# Minibinder substitutions against a NifU family protein

The target was the SUF system NifU family Fe-S cluster assembly protein from a Xanthomonadales bacterium.

Target sequence: MSAAGAERRWQDLIVDHSQFPRHHGSLEKPTHHAEGENPLCGDRVRLYLDVGASGTIDKARFEATGCAISLASASLLATAIQGLKRDQALQLFDQARAMLTTGEAVSGIDDAELEALRLISRFPMRVKCASLCWHTLRQALRGAEGTVSTE

Starting binder sequence: SRENRRRRRALIREFEAFRERLRRLIRRRERRFPSREFRLSKRAFERLSREFESVARAGVDVEDLAFRFSLLLSYPRLFMRRFGN

A model of the two together, with the target as the first chain:
């Protein structure tokens, strides 16, 4: 499978995760939460985290309205951060942001589904859609409340 | 450019024919699969369709439109995997 095969695979991932998002929903009493919005297209993501006393993300849930790309990215994010320490999740945010903006493979991202998002970098207007949930994660982990914008 | 405008019109025509074919496919299977999973799948298809239409109406980047159509083209294979066999 060449670059064409990889490209077809990541499109399938986007459609699958947008159709059946993992960890979709909310938490009744989250320890951390945030909401992000892309005002240009109206994408919105709410992220709910249960961070235990040890600093481990025990549960992550999200709600989203918006495009298939933002939904798929949030689904992959919610999956990837389960069980991570707060600092590990913040490191993953930096790695995902770099990957989405440059299109390059980034050390530390070993999840093949998450790594496939790097191909979105070829569509600059879509990078904001994919990035929204990651900026929302950063905001939630910092304990800030309110809406995060990708602007 | 003239070539990009031609490509846009072709993509929109292909989308419209494709959407109609897929709506018929979904309708034929809907009675057989009265499940929440099927309803979510149908909803996802309509979302992808609306996203294509929104970009098409904006009249901008033909490459973004082509990308959106490529997501739609992935849908039938995934749909038939769950609801075709």
């Amino acid at each position: 499978m060449s670059a064409a095969g990889a490209e077809r695979r990541w499109q399938d991932l986007i459609v699958d995760h947008s159709q059946f998002p993992r960890h979709h929903g909310s938490l009744e009493k989250p320890t951390h939460h945030a909401e992000g919005e892309n005002p240009l297209c109206g994408d919105r993501v709410r992220l709910y985290l249960d961070v235990g006393a040890s600093g481990t993300i025990d549960k992550a849930r999200f709600e989203a309205t918006g495009c298939a790309i933002s939904l798929a990215s949030a689904s992959l994010l919610a999956t990837a951060i389960q069980g991570l320490k707060r600092d590990q999740a913040l490191q993953l945010f930096d790695q995902a942001r770099a990957m989405l903006t440059t299109g390059e493979a980034v050390s530390g991202i070993d999840d093949a589904e998450l790594e496939a998002l790097r191909l979105i970098s070829r569509f600059p207007m879509r990078v904001k859609c994919a990035s929204l949930c990651w900026h929302t994660l950063r905001q939630a982990l910092r304990g800030a409340e309110g809406t995060v914008s990708t602007e | 450019s003239r070539e990009n405008r031609r490509r846009r019109r072709a993509l929109i025509r292909e989308f419209e024919a494709f959407r109609e074919r897929l709506r018929r496919l979904i309708r034929r299977r809907e009675r057989r699969f009265p499940s929440r999973e099927f309803r979510l799948s149908k909803r996802a298809f309509e979302r992808l369709s609306r996203e294509f239409e929104s970009v098409a109406r904006a009249g901008v980047d033909v490459e973004d439109l082509a990308f959106r159509f490529s997501l739609l083209l992935s849908y039938p294979r995934l749909f038939m995997r769950r609801f075709g066999n």

All structures were computed and every effect came from comparing predicted complexes, so nothing here was measured.

## Trial 1: E53R

With E53R in place, predicted binding fell below that of the starting design, the first incumbent. Binder position 53, in helix 2, made no steady target contact as either glutamate or arginine, so the contacts did not explain the cost of reversing its charge.

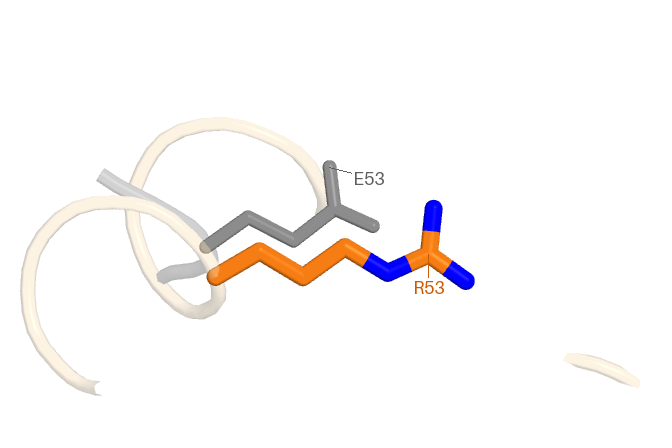
Close-up of E53R, with the old side chain in gray and the new one in orange; target residues, blue in these views, are too distant to appear. The close-ups each come from a single predicted structure, whose polar contacts are dashed; the discussion ignores those that don't recur across predictions.

## Trial 2: R68L+L71Y

In silico, the R68L+L71Y variant's affinity declined sharply relative to the incumbent. In helix 3, binder Arg68 had packed against target Arg126 despite their like charges, while Leu71 had rested on target Gln11, Ile14 and Val15. The variant could not be placed on the target with confidence. A bulkier, more polar tyrosine may have fitted that largely nonpolar patch poorly, but the two substitutions were not tested separately.

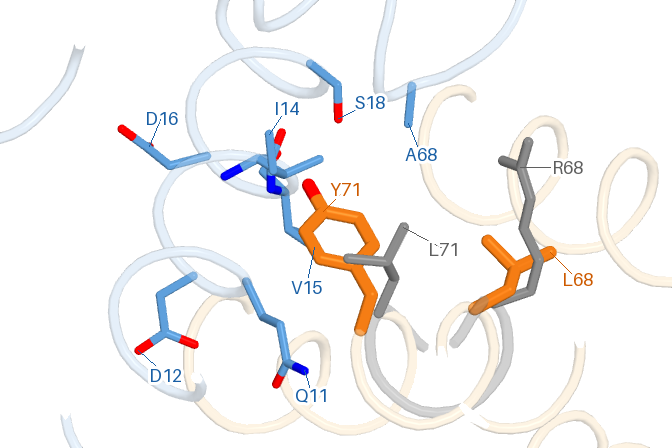
R68L+L71Y laid onto the incumbent's pose, with target residues including Gln11, Ile14 and Val15.

## Trial 3: E51M

Applied to this binder, E51M was predicted to be highly detrimental to binding. Glu51, in helix 2, had packed on target Cys67 and hydrogen-bonded to the backbone of target Ala68. Methionine has a similar reach but no carboxylate, and the model found no reliable pose for it. The backbone hydrogen bond was probably an important anchor.

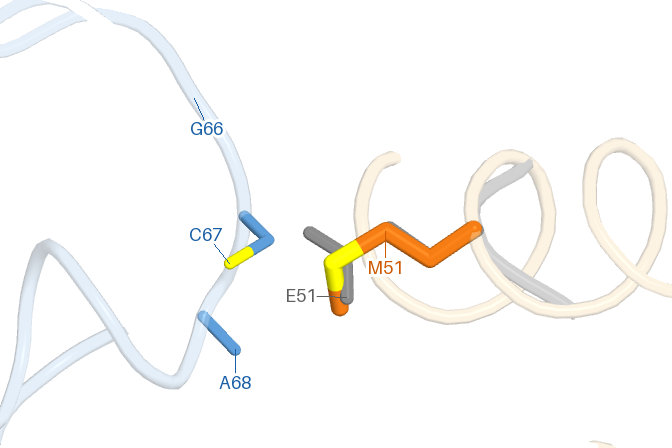
E51M laid onto the incumbent's pose, beside target Gly66, Cys67 and Ala68.

## Trial 4: L48K

Were the binder to take on L48K, the expected result would be a large loss of binding. Leu48, in helix 2, had made a hydrophobic contact with target Val15, and with lysine the binder's placement became uncertain. A likely reason was the cost of bringing a charged group against a nonpolar surface.

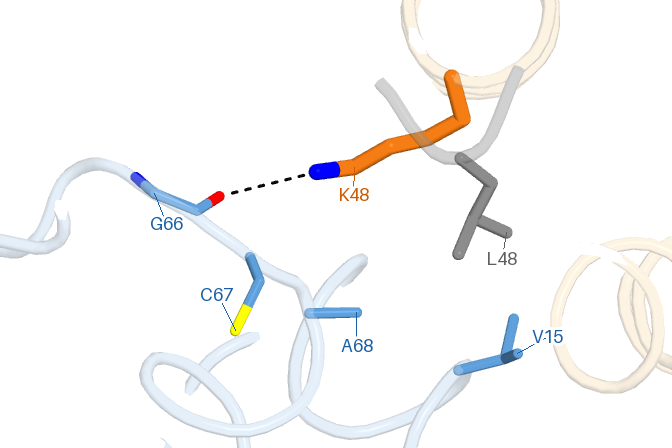
L48K with target Val15, Gly66, Cys67 and Ala68.

## Trial 5: R77A

R77A was modeled next, and it appeared to impair binding severely. Binder Arg77, in helix 3, had formed a salt bridge with target Asp12 while lying near the positive charge of target Arg8. Alanine removed both the attraction and the possible repulsion, and no dependable pose remained. The salt bridge seemed to be worth more than the like charge cost.

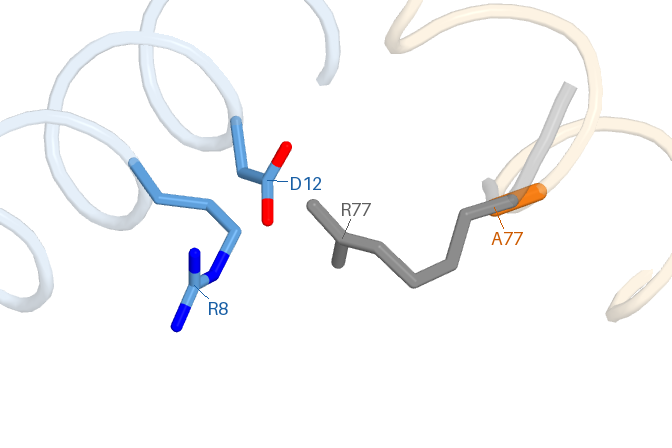
R77A with target Arg8 and Asp12.

## Trial 6: S74A

With S74A in place, predicted binding rose, and the variant became the incumbent. Binder Ser74, in helix 3, had hydrogen-bonded to target Asp12, whereas Ala74 packed against target Gln11. Alanine favors helices more than serine and has no hydroxyl to strip of water on binding. Either property may have outweighed the lost hydrogen bond.

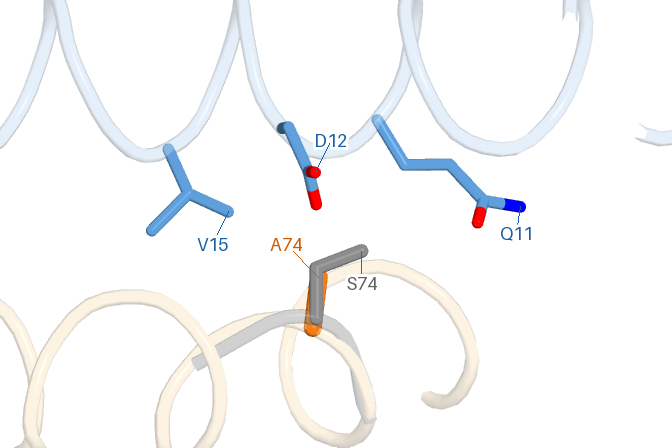
S74A with target Gln11, Asp12 and Val15.

## Trial 7: S70A+Y75W

In silico, the S70A+Y75W variant's affinity improved over the incumbent, and both helix 3 substitutions were carried forward. Binder Ser70 had hydrogen-bonded to target Gln11, which Ala70 only brushed. Binder Tyr75 had merely grazed target Val15 and Gln19, but Trp75 packed on the valine and hydrogen-bonded to the glutamine. A broad indole ring with an NH donor plausibly suited these neighboring nonpolar and polar residues, although the gain could be assigned only to the pair.

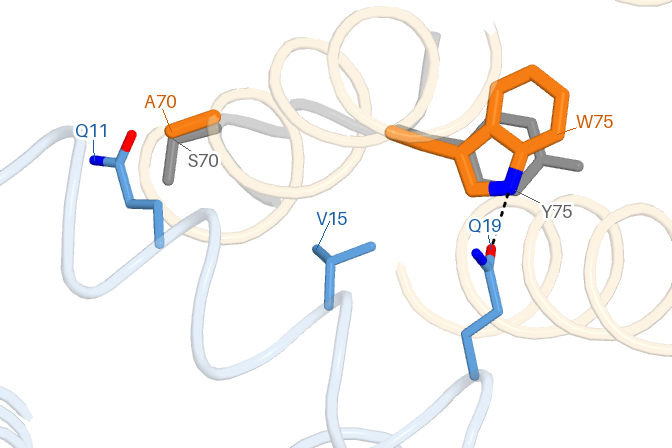
S70A+Y75W with target Gln11, Val15 and Gln19.

## Trial 8: V55I

Applied to this binder, V55I was predicted to be detrimental to binding. Val55, in helix 2, had no steady target contact, and the larger isoleucine only just reached target Arg126. Elsewhere, binder Arg47 lost its hydrogen bond to the backbone of target Ser18. The added bulk may have nudged the helix while gaining little packing in return.

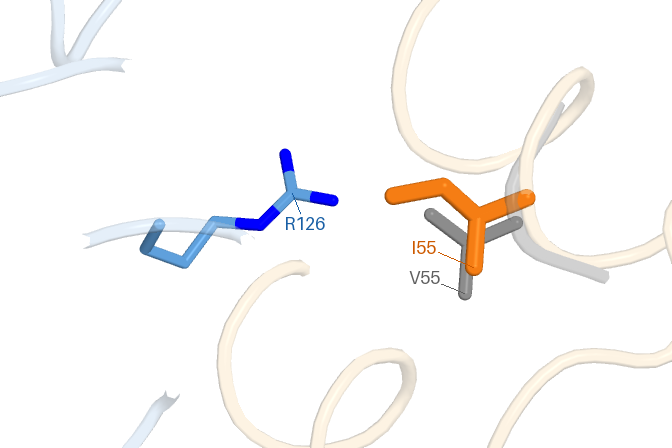
V55I beside target Arg126.

## Trial 9: W75S

Were the binder to take on W75S, the model indicated, the result would be a major loss of binding. Serine was too short to replace Trp75's packing on target Val15 or, probably, its hydrogen bond to target Gln19, and the complex had no trustworthy pose. Tyrosine had supported a pose with only light contact, so aromatic bulk itself may have mattered here.

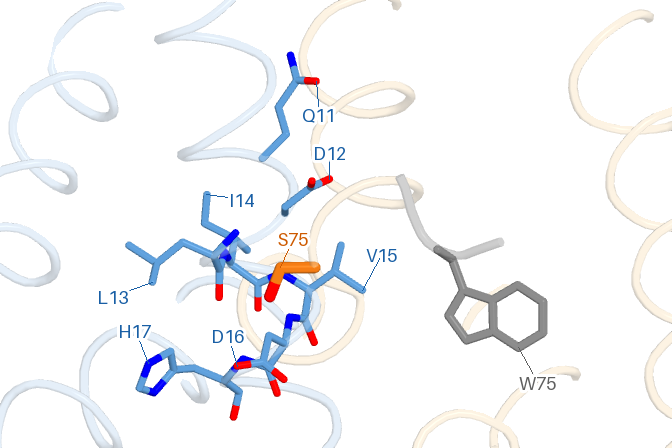
W75S laid onto the incumbent's pose, with the target stretch from Gln11 to His17.

## Trial 10: A70W

When A70W was modeled, it appeared to impair binding. Where binder Ala70 had lightly touched target Gln11, tryptophan packed on target Glu7, Trp10 and Gln11 and made a hydrogen bond to Gln11 involving the backbone. Binder Arg77 also gained a hydrogen bond to Gln11, but binder Leu71 lost its packing there. The large ring may have disturbed a better existing fit, since the added contacts brought no benefit.

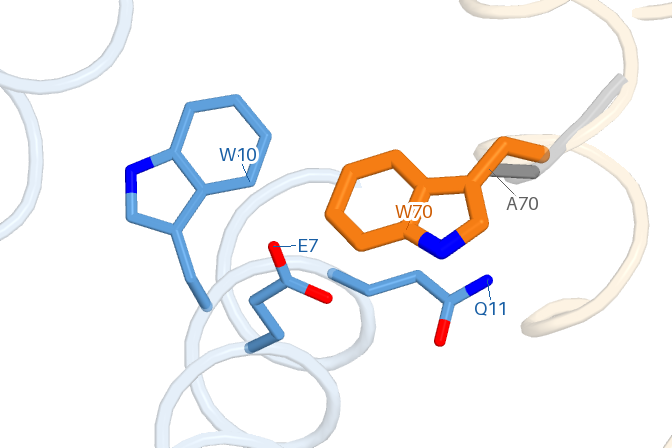
A70W with target Glu7, Trp10 and Gln11.

## Trial 11: R2E

With R2E in place, predicted binding rose, making this variant the incumbent. Binder position 2, in helix 1, had no steady target contact before or after, although binder Arg47 gained packing on target Ala68. The contacts offered no direct explanation. Glutamate is generally favorable at a helix's N-terminal end, and it may also have eased repulsion within this arginine-rich segment.

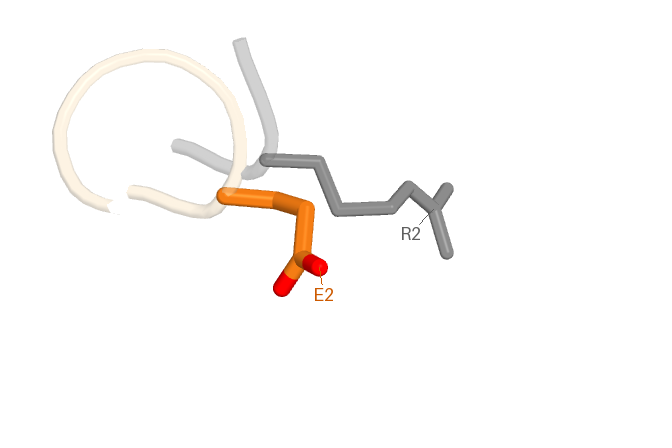
R2E, with no target residue near enough to be drawn.

## Trial 12: R43E+D64L

In silico, the R43E+D64L variant's affinity declined steeply relative to the incumbent. Binder position 43, in helix 2, made no steady target contact in either form. In helix 3, Asp64 had formed a salt bridge with target Arg126, which Leu64 exchanged for packing on target Phe123 and Arg126. Binder Arg47 also lost its packing on target Ala68, and binder Arg68 its packing on Arg126. The broken salt bridge was a plausible cause, but this trial could not separate the substitutions.

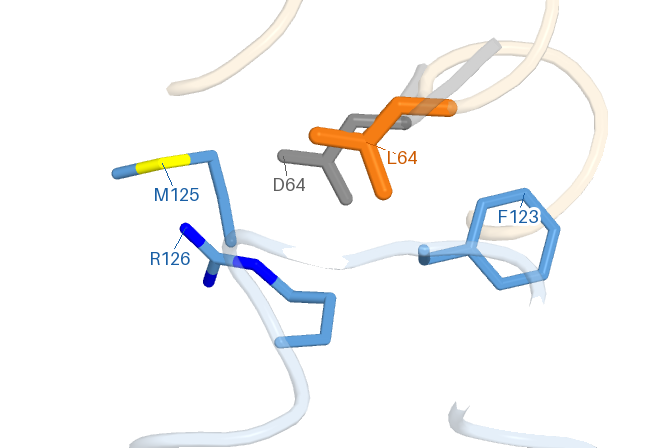
D64L in the double variant, with target Phe123, Met125 and Arg126.

## Trial 13: D64L

Applied alone to this binder, D64L was predicted to be detrimental to binding, though less so than the pair. Leucine again traded the salt bridge for packing on target Phe123 and Arg126, and binder Phe67 and Arg68 both lost their packing on Arg126. The aspartate may have held that arginine in position for its neighbors while offsetting the charge of binder Arg68.

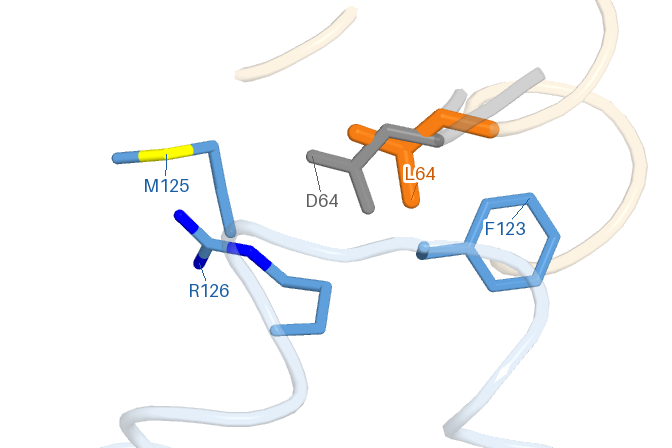
D64L alone, with target Phe123, Met125 and Arg126.

## Trial 14: V55I

Were the binder to take on V55I, now alongside R2E, the computed result would again be a loss of binding. Ile55 made the same marginal contact with target Arg126, which valine had lacked. This time binder Arg47 lost its packing on target Ala68, and binder Arg68 its packing on Arg126. Different contacts suffered in the two backgrounds, suggesting a general disturbance of the fit.

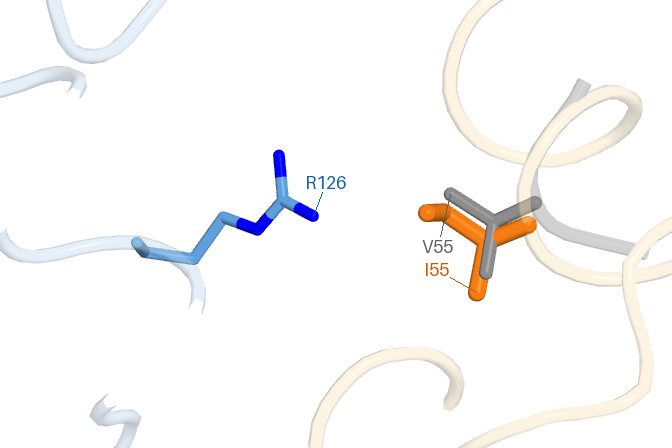
V55I in the R2E background, beside target Arg126.

## Trial 15: R43E

Modeled on its own, R43E appeared to leave binding essentially unaffected, and it was not kept. Neither side chain at binder position 43 contacted the target steadily. Binder Arg47 lost its packing on target Ala68 at no evident cost. D64L therefore looked like the main liability in Trial 12, though the contacts did not explain why the pair fared worse than D64L alone.

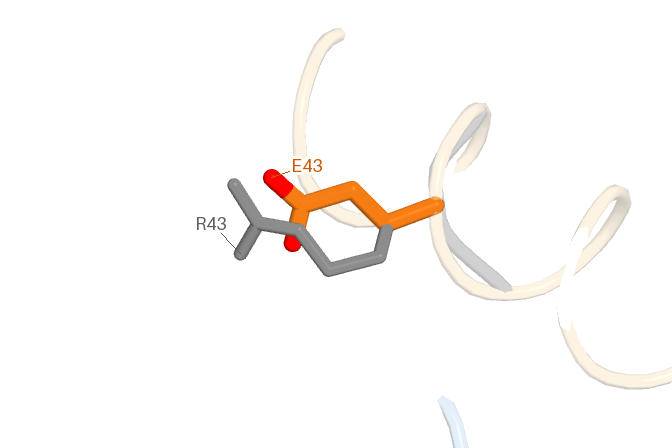
R43E, with no target residue within drawing range.

## Trial 16: R8M

With R8M in place, predicted binding stayed about level, and the incumbent was retained. Binder position 8, in helix 1, had no steady target contact as arginine or methionine. The packing of binder Arg47 on target Ala68 again vanished harmlessly, making it an unlikely explanation for the gain from R2E.

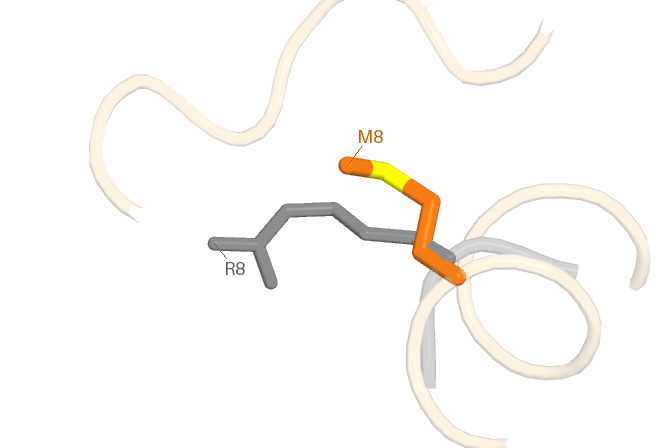
R8M in the binder, with no target residue close enough to show.

## Trial 17: L40Q+L71R

In silico, the L40Q+L71R variant's affinity dropped far below the incumbent's. Binder Leu40, in helix 2, had packed on target Phe20, and Leu71, in helix 3, on target Gln11, Ile14, Val15 and Ile69. Making one polar and the other charged left no well-defined pose. Either could have been responsible, although both variants that replaced Leu71 had fared very poorly, consistent with a preference for a compact hydrophobic side chain.

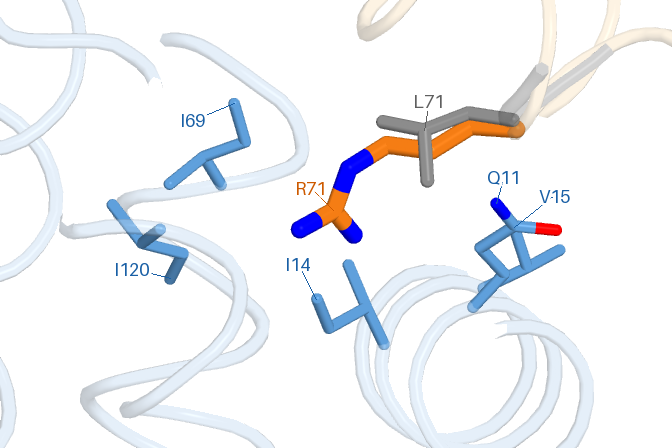
L71R from the double variant laid onto the incumbent's pose, with target residues including Gln11, Ile14, Val15 and Ile69.

## Trial 18: E51R

Applied to this binder, E51R was predicted to be strongly detrimental to binding. Glu51 had packed on target Cys67 and Ala68 and hydrogen-bonded to the Ala68 backbone. With arginine, as with methionine, the model could not settle on a pose. Neither can stand in for a carboxylate as a strong hydrogen-bond acceptor, which suggested that this site needed one.

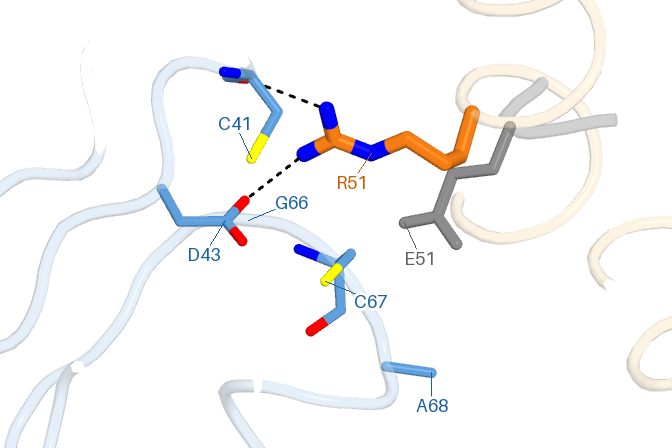
E51R with target Cys41, Asp43, Gly66, Cys67 and Ala68.

## The resulting design

The best design overall was the Trial 11 variant, carrying R2E+S70A+S74A+Y75W. Its predicted binding was far better than that of the starting design, and its interface was modeled with confidence.

Final binder sequence: SEENRRRRRALIREFEAFRERLRRLIRRRERRFPSREFRLSKRAFERLSREFESVARAGVDVEDLAFRFALLLAWPRLFMRRFGN

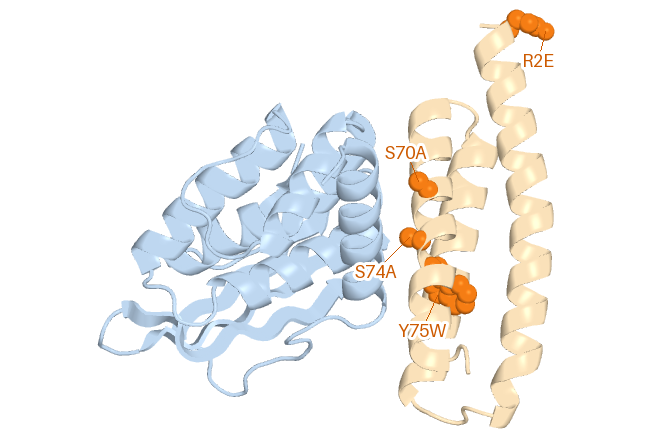
The whole final complex, with the target in pale blue, the binder in pale orange and the side chains that differ from the start as orange spheres.

## What the predictions favored

The predictions favored hydrophobic cover from binder helices 2 and 3 around target Val15. Leu48 and an aromatic residue at binder position 75 carried this region, with tryptophan also reaching target Gln19. Binder Leu71 and Leu78 packed there too, while Phe67 lay against target Ile69, Leu119, Phe123 and Arg126, and Leu40 against target Phe20. These four were never changed singly, so their roles were less certain.

Around this core, the predictions favored three charged anchors on the binder: Glu51 for the backbone of target Ala68, Asp64 for target Arg126 and Arg77 for target Asp12. Near target Gln11, small side chains suited the binder, with alanine preferred over serine at position 74 and over tryptophan at 70. Away from the interface, glutamate was favored over arginine at binder positions 2 and 53, for reasons the contacts did not reveal.

The changes to avoid, according to the predictions, were putting charge into the hydrophobic patch, shrinking binder position 75 to serine, trading a charged anchor for nonpolar packing, and adding bulk at binder positions 55 or 70.